Student: What is the target?

Tutor: A DUF3006 domain-containing protein from Chitinophaga, possibly just one domain of it.

Student: Here are the sequences, with the binder an antibody Fv numbered sequentially along each chain.

Target: MEQFTLDFDLDGKGYIVVVTPQTMPDGTIYNARLEDLDIRFLPAEDGSLLPVSTTGADPRLLNAIATRILERVNAKNRGKDMGSIP

Starting binder: VH: EVQLVESGGGVVQPGGSLRLSCAASGFLSRDNRVHWVRQAPGKGLEWVSVISGRGTVKYYADSVKGRFSISRDDSKNSLYLQMNSLRTEDTALYYCAKEAEFEDGGVRYPLEVMDVWGQGTTVTVSS VL: QSVLTQPPSASGTPGQRVTISCSGSSSNIGSSYVNWYQQLPGTAPKLLIYSNNNRPSGVPDRFSGSKSGTSASLAISGLQSEDEADYYCAALDNTMRWVFGGGTKLTVL

Structure prediction before any mutation:
Amino acid sequence: MEQFTLDFDLDGKGYIVVVTPQTMPDGTIYNARLEDLDIRFLPAEDGSLLPVSTTGADPRLLNAIATRILERVNAKNRGKDMGSIP
Amino acid sequence: EVQLVESGGGVVQPGGSLRLSCAASGFLSRDNRVHWVRQAPGKGLEWVSVISGRGTVKYYADSVKGRFSISRDDSKNSLYLQMNSLRTEDTALYYCAKEAEFEDGGVRYPLEVMDVWGQGTTVTVSS
Amino acid sequence: QSVLTQPPSASGTPGQRVTISCSGSSSNIGSSYVNWYQQLPGTAPKLLIYSNNNRPSGVPDRFSGSKSGTSASLAISGLQSEDEADYYCAALDNTMRWVFGGGTKLTVL
């Protein structure tokens, strides 16, 4: 899976995050870049993503990114069929 | 279908300002990102700016950052590019373009590619 | 100067197969999906290929894309006179910027 982006609002503030997957033998690491932050998300055995290098980052923001990475990665279409809007 | 029509181009002197408009007709989701892309005469495509679907996040090419401002007005189904401190190198045909998306489980995701383009509006910066 | 490097021109005769290359770096093509746009003379760009090798509805299957490492390629088989156009590769880079190739003018002889 190649690089993708996330958009969301948290507490009235908007975010766009660039996510770069990095495939490793024991799981995929997700590198997330925001304007002010670079965050690495490591896979856990329970299927969640654990942030590292998080000094100063809001835990709610970290959870929002992790959740949306998993939703995007687990999407069944994965962009093979562009959504034609009726 | 979505159709995009740009307007507001013209001839200005260096240091001048212009405001471009992009009117959308047809269905445009609030979650669609919209871009501005320009093409100088006889040259290739250059990305200029993007605005998020809700209009809260904006990104700019380094060549225009601090001089250009992108905005959207969902009530008018329109987008704008305010261009200030114009330079001769800003001379180009300016397109607005909708970012493509895909759907899974009722959720729409961006594809980071432009699938619908307008025909462009011409900006000439000349003394 | 474009961020992605394409040959400035390419040519072929009707029925032939032509390829157009696109060279980038680890910060763009190496980590991102590659898209291709077709621009017919005097018209706006049109999406031709997305996500390396997918065709939008209405694009003939004689157009195909591929990616390897930091390079991508557009192939056109069964070349037709209406394929005469400029072709651009594009990708999102790791800094939230969309980058384009310089374009390739395809001439059908």

Where is the site?

Tutor: It spans the target's E2 and Q3, strand residues including T5, D7 and I16, and a helix bearing R72 and A75. I label binder residues heavy or light, so unlabelled ones are the target's. All structures and binding effects here are computed, not measured.

Student: Taking the start as the reference, should I expect light N94D with light M96E to leave binding intact, or change it?

Tutor: Change it, much for the worse, the prediction says. In CDR-L3, light N94 makes a backbone hydrogen bond to target R33, and light M96 rests against T5, I16 and V18. The variant has no reliable pose. Charge may suit that largely nonpolar patch poorly, but neither edit is isolated.

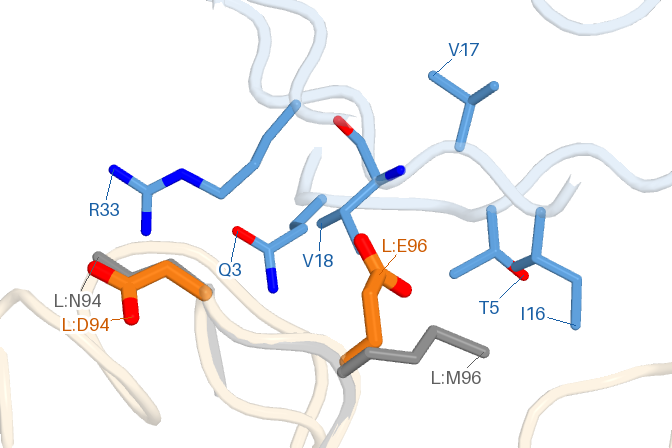
Light M96E and N94D, laid onto the earlier pose near target T5, I16, V18 and R33, with old side chains gray, new ones orange and target residues blue. The close-ups each come from a single predicted structure, whose polar contacts are dashed; the text counts only contacts that most of the models share.

Student: What's the binding outcome of heavy E112D?

Tutor: A predicted improvement, making this the reference. The shorter CDR-H3 acid gives up contact with F4 but keeps hydrogen bonds to T5's side chain and backbone, perhaps with a better fit. Light Y50 also gains hydrogen bonds to the S84 and I85 backbone.

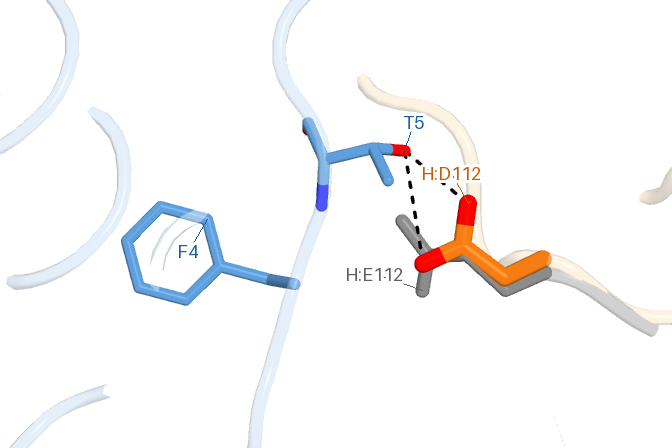
Heavy E112D beside target F4 and T5.

Student: Will heavy V57K let the binder engage the target more strongly?

Tutor: No, less strongly, by prediction. The CDR-H2 valine lies against G14, Y15 and I16. Lysine keeps only I16 and adds a salt bridge to E35, which apparently cannot repay the lost fit.

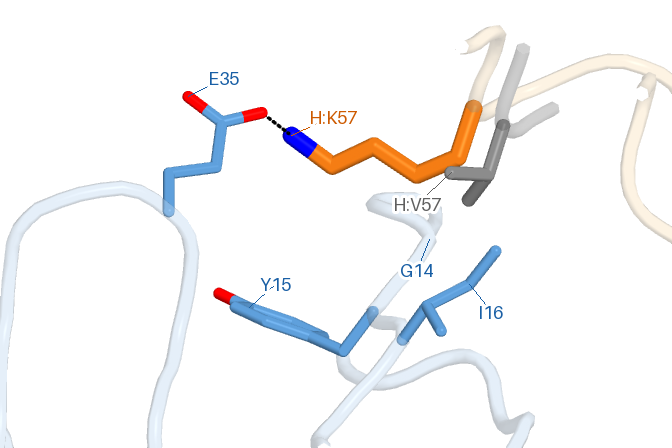
Heavy V57K near target G14, Y15, I16 and E35.

Student: Heavy V57M: keep or toss, binding-wise?

Tutor: Toss; predicted binding worsens. Methionine touches Y15, I16 and E35 but loses G14, while heavy S52 gains I16. Both longer replacements fall short, suggesting this spot prefers a compact side chain.

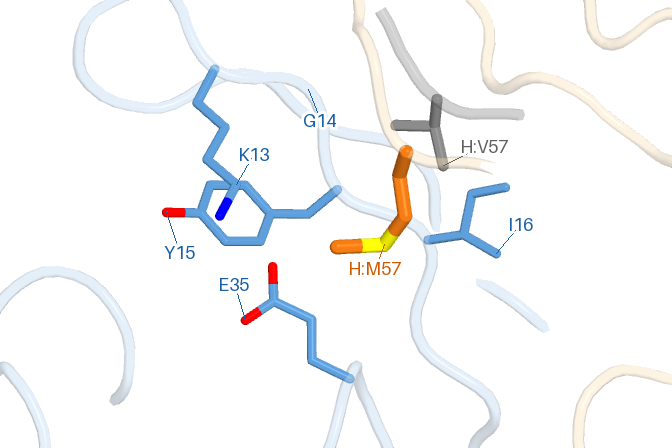
Heavy V57M near target G14, Y15, I16 and E35.

Student: Should I expect light Y50F to change binding?

Tutor: It should leave it intact in the model, and the reference stays. Without its hydroxyl, this framework residue loses its hydrogen bonds to the backbone of G83, S84 and I85, but the ring still meets I85. Those bonds seem dispensable.

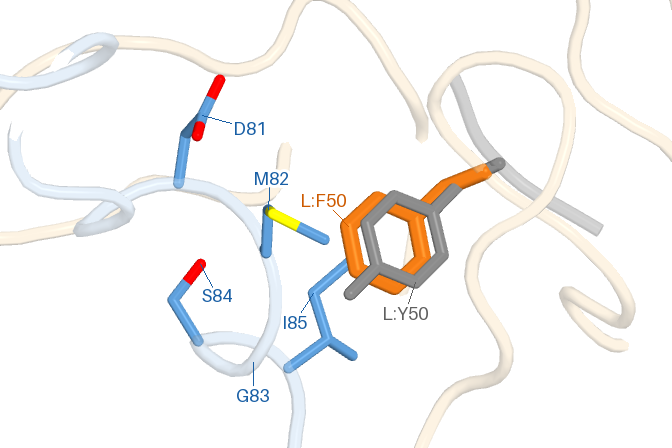
Light Y50F beside target G83, S84 and I85.

Student: What's the outcome of heavy E103Y with heavy V107R?

Tutor: A computed improvement, and both join the reference. Neither CDR-H3 position had a steady contact, and heavy Y103 still has none. Heavy R107 forms a salt bridge with E71, despite the like-charged R68 nearby. That bridge is a plausible cause, though the edits come together.

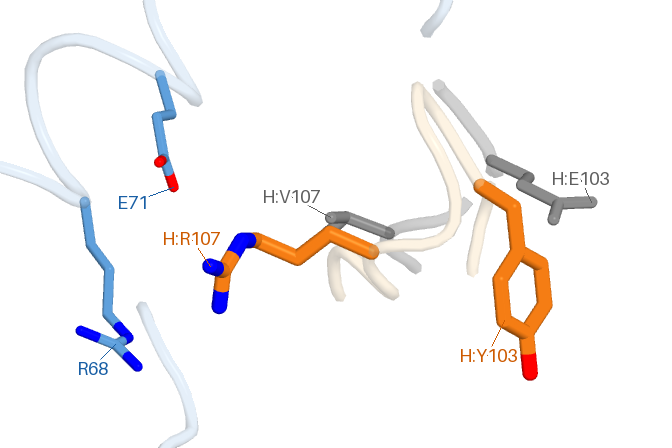
Heavy V107R and E103Y with target R68 and E71.

Student: Will heavy R107K engage the target more strongly?

Tutor: No, the prediction is about as strongly, so arginine stays. Lysine also bridges to E71, suggesting either positive side chain serves.

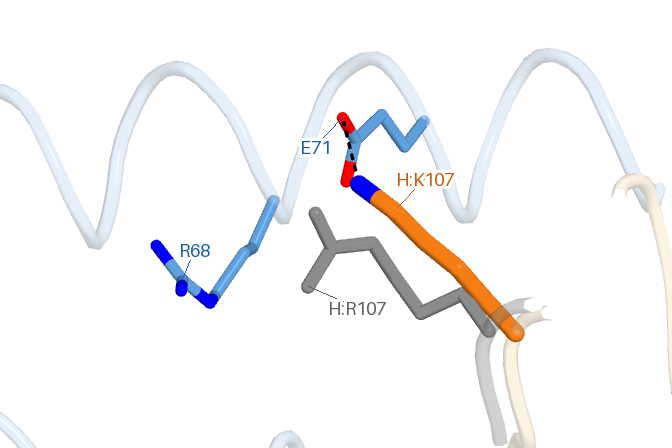
Heavy R107K near target R68 and E71.

Student: Heavy Y59N: keep or toss?

Tutor: Toss; modelled binding worsens sharply. The CDR-H2 tyrosine only grazes I16 and E35, and asparagine makes no steady contact. So small a loss hardly explains the drop; the ring might support the binder's own structure.

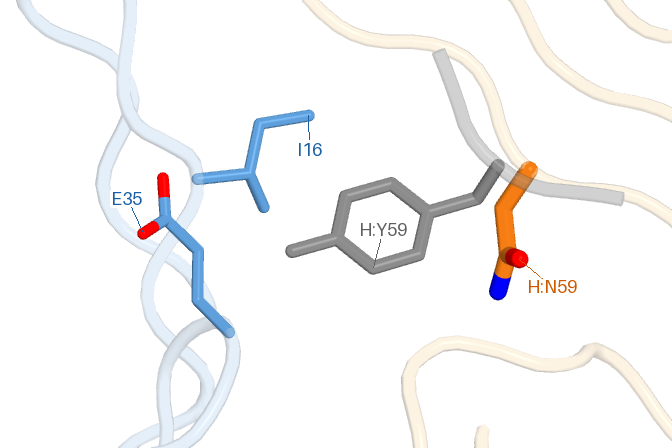
Heavy Y59N near target I16 and E35.

Student: Should I expect heavy R108Q with heavy P110G to leave binding intact?

Tutor: Expect a large predicted change for the worse. Heavy position 108 has no steady contact either way. Heavy P110 brushes T5 and D7, whereas glycine does not, and heavy D112 loses its bond to the T5 backbone. Glycine may loosen CDR-H3, but its effect is not isolated.

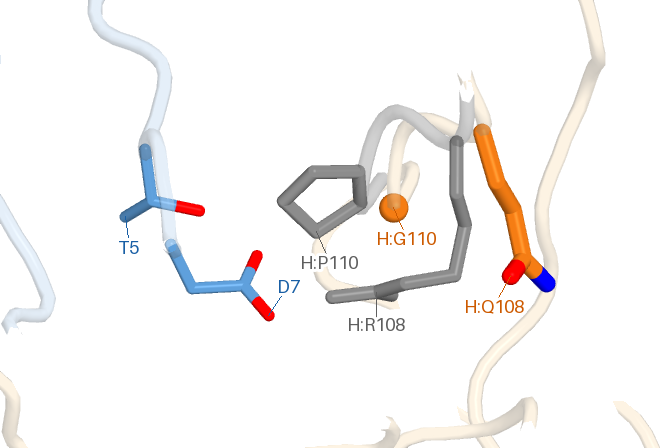
Heavy P110G and R108Q near target T5 and D7.

Student: What's the binding outcome of heavy E101Q with heavy R107Y?

Tutor: A predicted reduction. Heavy position 101 loses its faint contact with S84, and tyrosine at heavy 107 merely skims E71, with no salt bridge. Light L92 also loses a backbone hydrogen bond to Q3. Since lysine is tolerated at heavy 107, the missing charge is a reasonable suspect, though either edit could contribute.

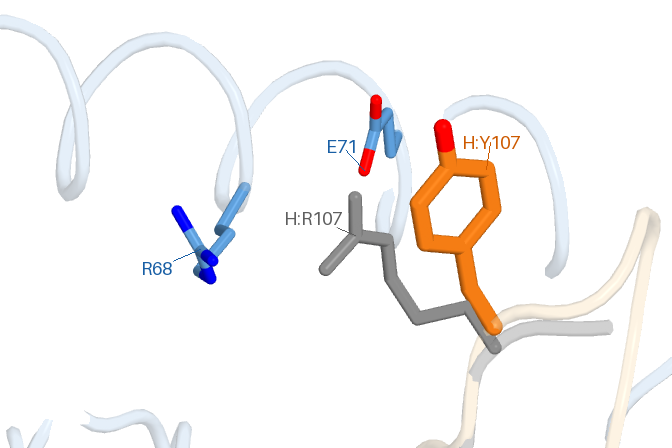
Heavy R107Y near target R68 and E71.

Student: Will heavy R108Q with heavy D112N strengthen engagement?

Tutor: No, it is predicted to be far weaker, with no dependable pose. Heavy R108 has no steady contact to lose, while heavy D112 hydrogen-bonds to T5. Asparagine swaps an accepting oxygen for a donor group and removes the charge, which could upset those bonds. Still, both variants containing heavy R108Q fare badly, so it may share the blame.

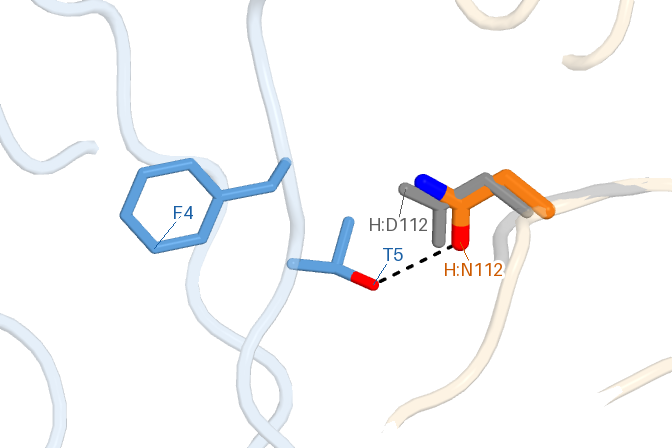
Heavy D112N beside target F4 and T5.

Student: Heavy R108W: keep or toss?

Tutor: Either; predicted binding is essentially unaffected, so the reference stands. Neither side chain touches the target steadily, and losing contacts from heavy S52 to I16 and heavy L111 to I85 seems to cost little. Arginine is not required here in this reference, though that doesn't clear glutamine.

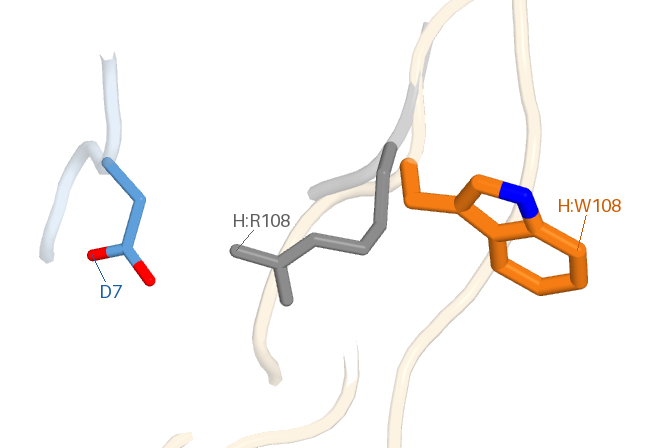
Heavy R108W near target D7.

Student: Should I expect heavy R33Q with light Y33E to change binding?

Tutor: Yes, greatly for the worse in the model. Heavy R33, in CDR-H1, hydrogen-bonds to T5, forms a salt bridge with D7 and touches I16; glutamine hardly reaches them. Light Y33, in CDR-L1, bonds to the E2 backbone. Glutamate loses that bond and puts negative charge beside E2, though it pairs with K76. Either edit could hurt, and new CDR-H3 contacts with L6, R68 and E71 apparently don't compensate.

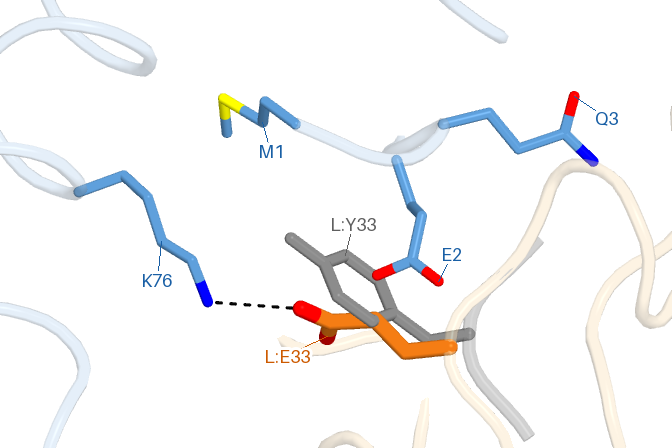
Light Y33E near target E2, Q3 and K76.

Student: What's the outcome of heavy E101L with heavy D104Y?

Tutor: An improvement in predicted binding, giving a new reference. Heavy L101 grazes S84, as the glutamate did. Heavy Y104 gives up aspartate's salt bridge to R78, retains A75 and K80, adds E71 and N74, and hydrogen-bonds to N74. Heavy G53 and heavy R108 also gain hydrogen bonds with D7. Broader coverage of the helix may explain the gain, but the leucine could help too.

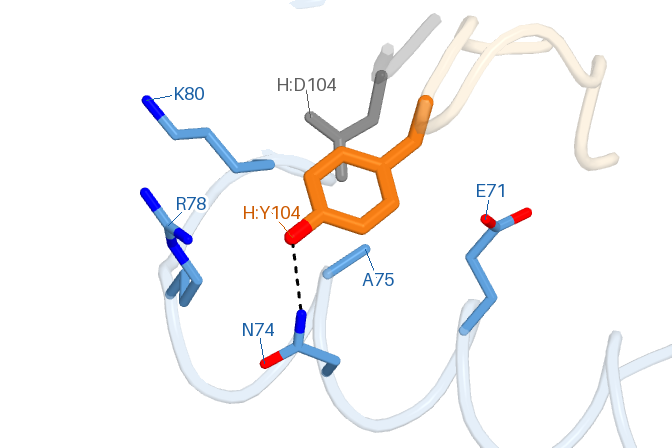
Heavy D104Y near target E71, N74, A75, R78 and K80.

Student: Will heavy F102W with light N54G engage the target more strongly?

Tutor: No, far less strongly, as computed. Heavy F102 sits against R72, A75, K80 and D81; tryptophan trades the last two for M82 and G83. In CDR-L2, glycine drops light N54's contact with M82. Heavy Y104 switches its hydrogen bond from N74 to R78, and heavy R108 loses its bond to the D7 backbone. The larger ring may displace CDR-H3, though the glycine could also be responsible.

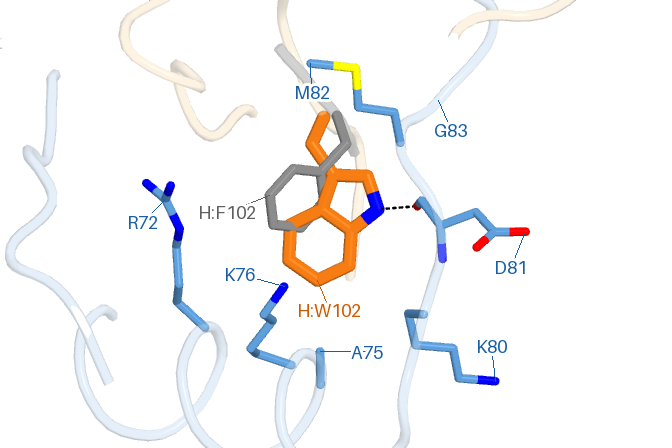
Heavy F102W near target R72, A75 and K80 through G83.

Student: Light S57K: keep or toss?

Tutor: Either; modelled binding barely moves, and serine stays. Both residues touch P86 and make a backbone-to-backbone hydrogen bond with I85, which probably explains why the side chain matters little.

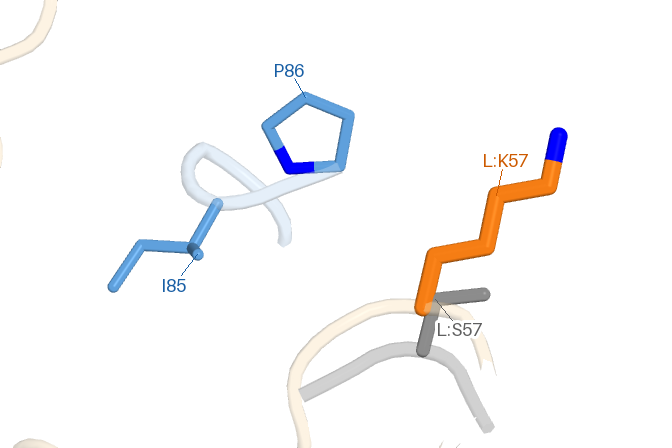
Light S57K beside target I85 and P86.

Student: Should I expect light S32L with light M96R to leave binding intact?

Tutor: No, the prediction is much worse, and no pose is trustworthy. Leucine cannot reproduce the side-chain hydrogen bond of light S32 to Q3, and arginine brings charge to light M96's patch of T5, I16 and V18. Both charges fare badly at that position, though always alongside another edit.

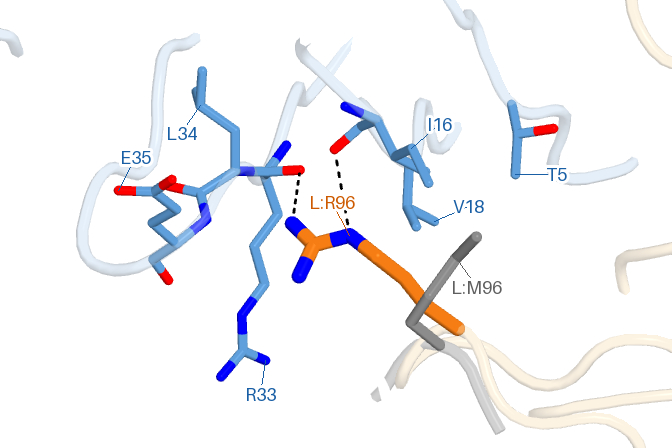
Light M96R near target T5, I16, V18 and R33.

Student: Which design is best overall?

Tutor: The one carrying heavy E101L, E103Y, D104Y, V107R and E112D, all in CDR-H3. Its interface is confidently modelled, and its predicted binding is far better than the start's.

Final binder: VH: EVQLVESGGGVVQPGGSLRLSCAASGFLSRDNRVHWVRQAPGKGLEWVSVISGRGTVKYYADSVKGRFSISRDDSKNSLYLQMNSLRTEDTALYYCAKEALFYYGGRRYPLDVMDVWGQGTTVTVSS VL: QSVLTQPPSASGTPGQRVTISCSGSSSNIGSSYVNWYQQLPGTAPKLLIYSNNNRPSGVPDRFSGSKSGTSASLAISGLQSEDEADYYCAALDNTMRWVFGGGTKLTVL

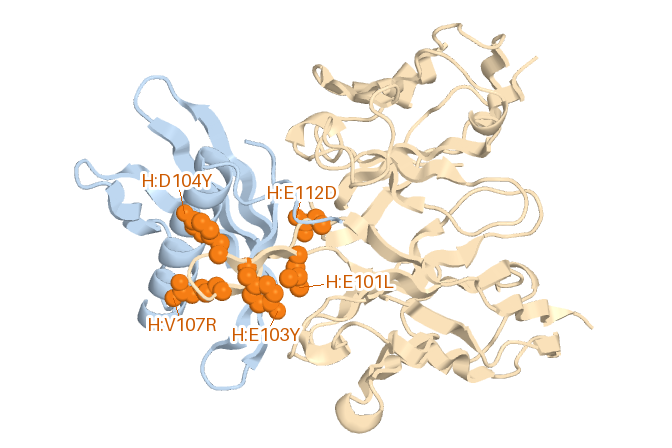
The final complex, with the target pale blue, the binder pale orange and side chains that differ from the start as orange spheres.

Student: So what does this target want from a binder?

Tutor: Along the strands, the predictions favor a short acid at heavy 112 for T5, compact valine at heavy 57 against G14 through I16, and tyrosine retained at heavy 59. On the helix, they favor a positive side chain at heavy 107 for E71 and, judging from paired edits, tyrosine at heavy 104 and phenylalanine at heavy 102.

Paired edits also argue for keeping heavy R33 for T5 and D7, heavy P110 in the loop, light S32 and light Y33 for Q3 and E2, and nonpolar light M96 for I16 and V18. Light 50 and light 57, facing the target's tail, tolerate the substitutions tried.

The predictions discourage longer side chains at heavy 57 and, less certainly, charge at light 96, an acid beside E2, and glycine at heavy 110. A new salt bridge is no guarantee of better predicted binding when it costs a close fit.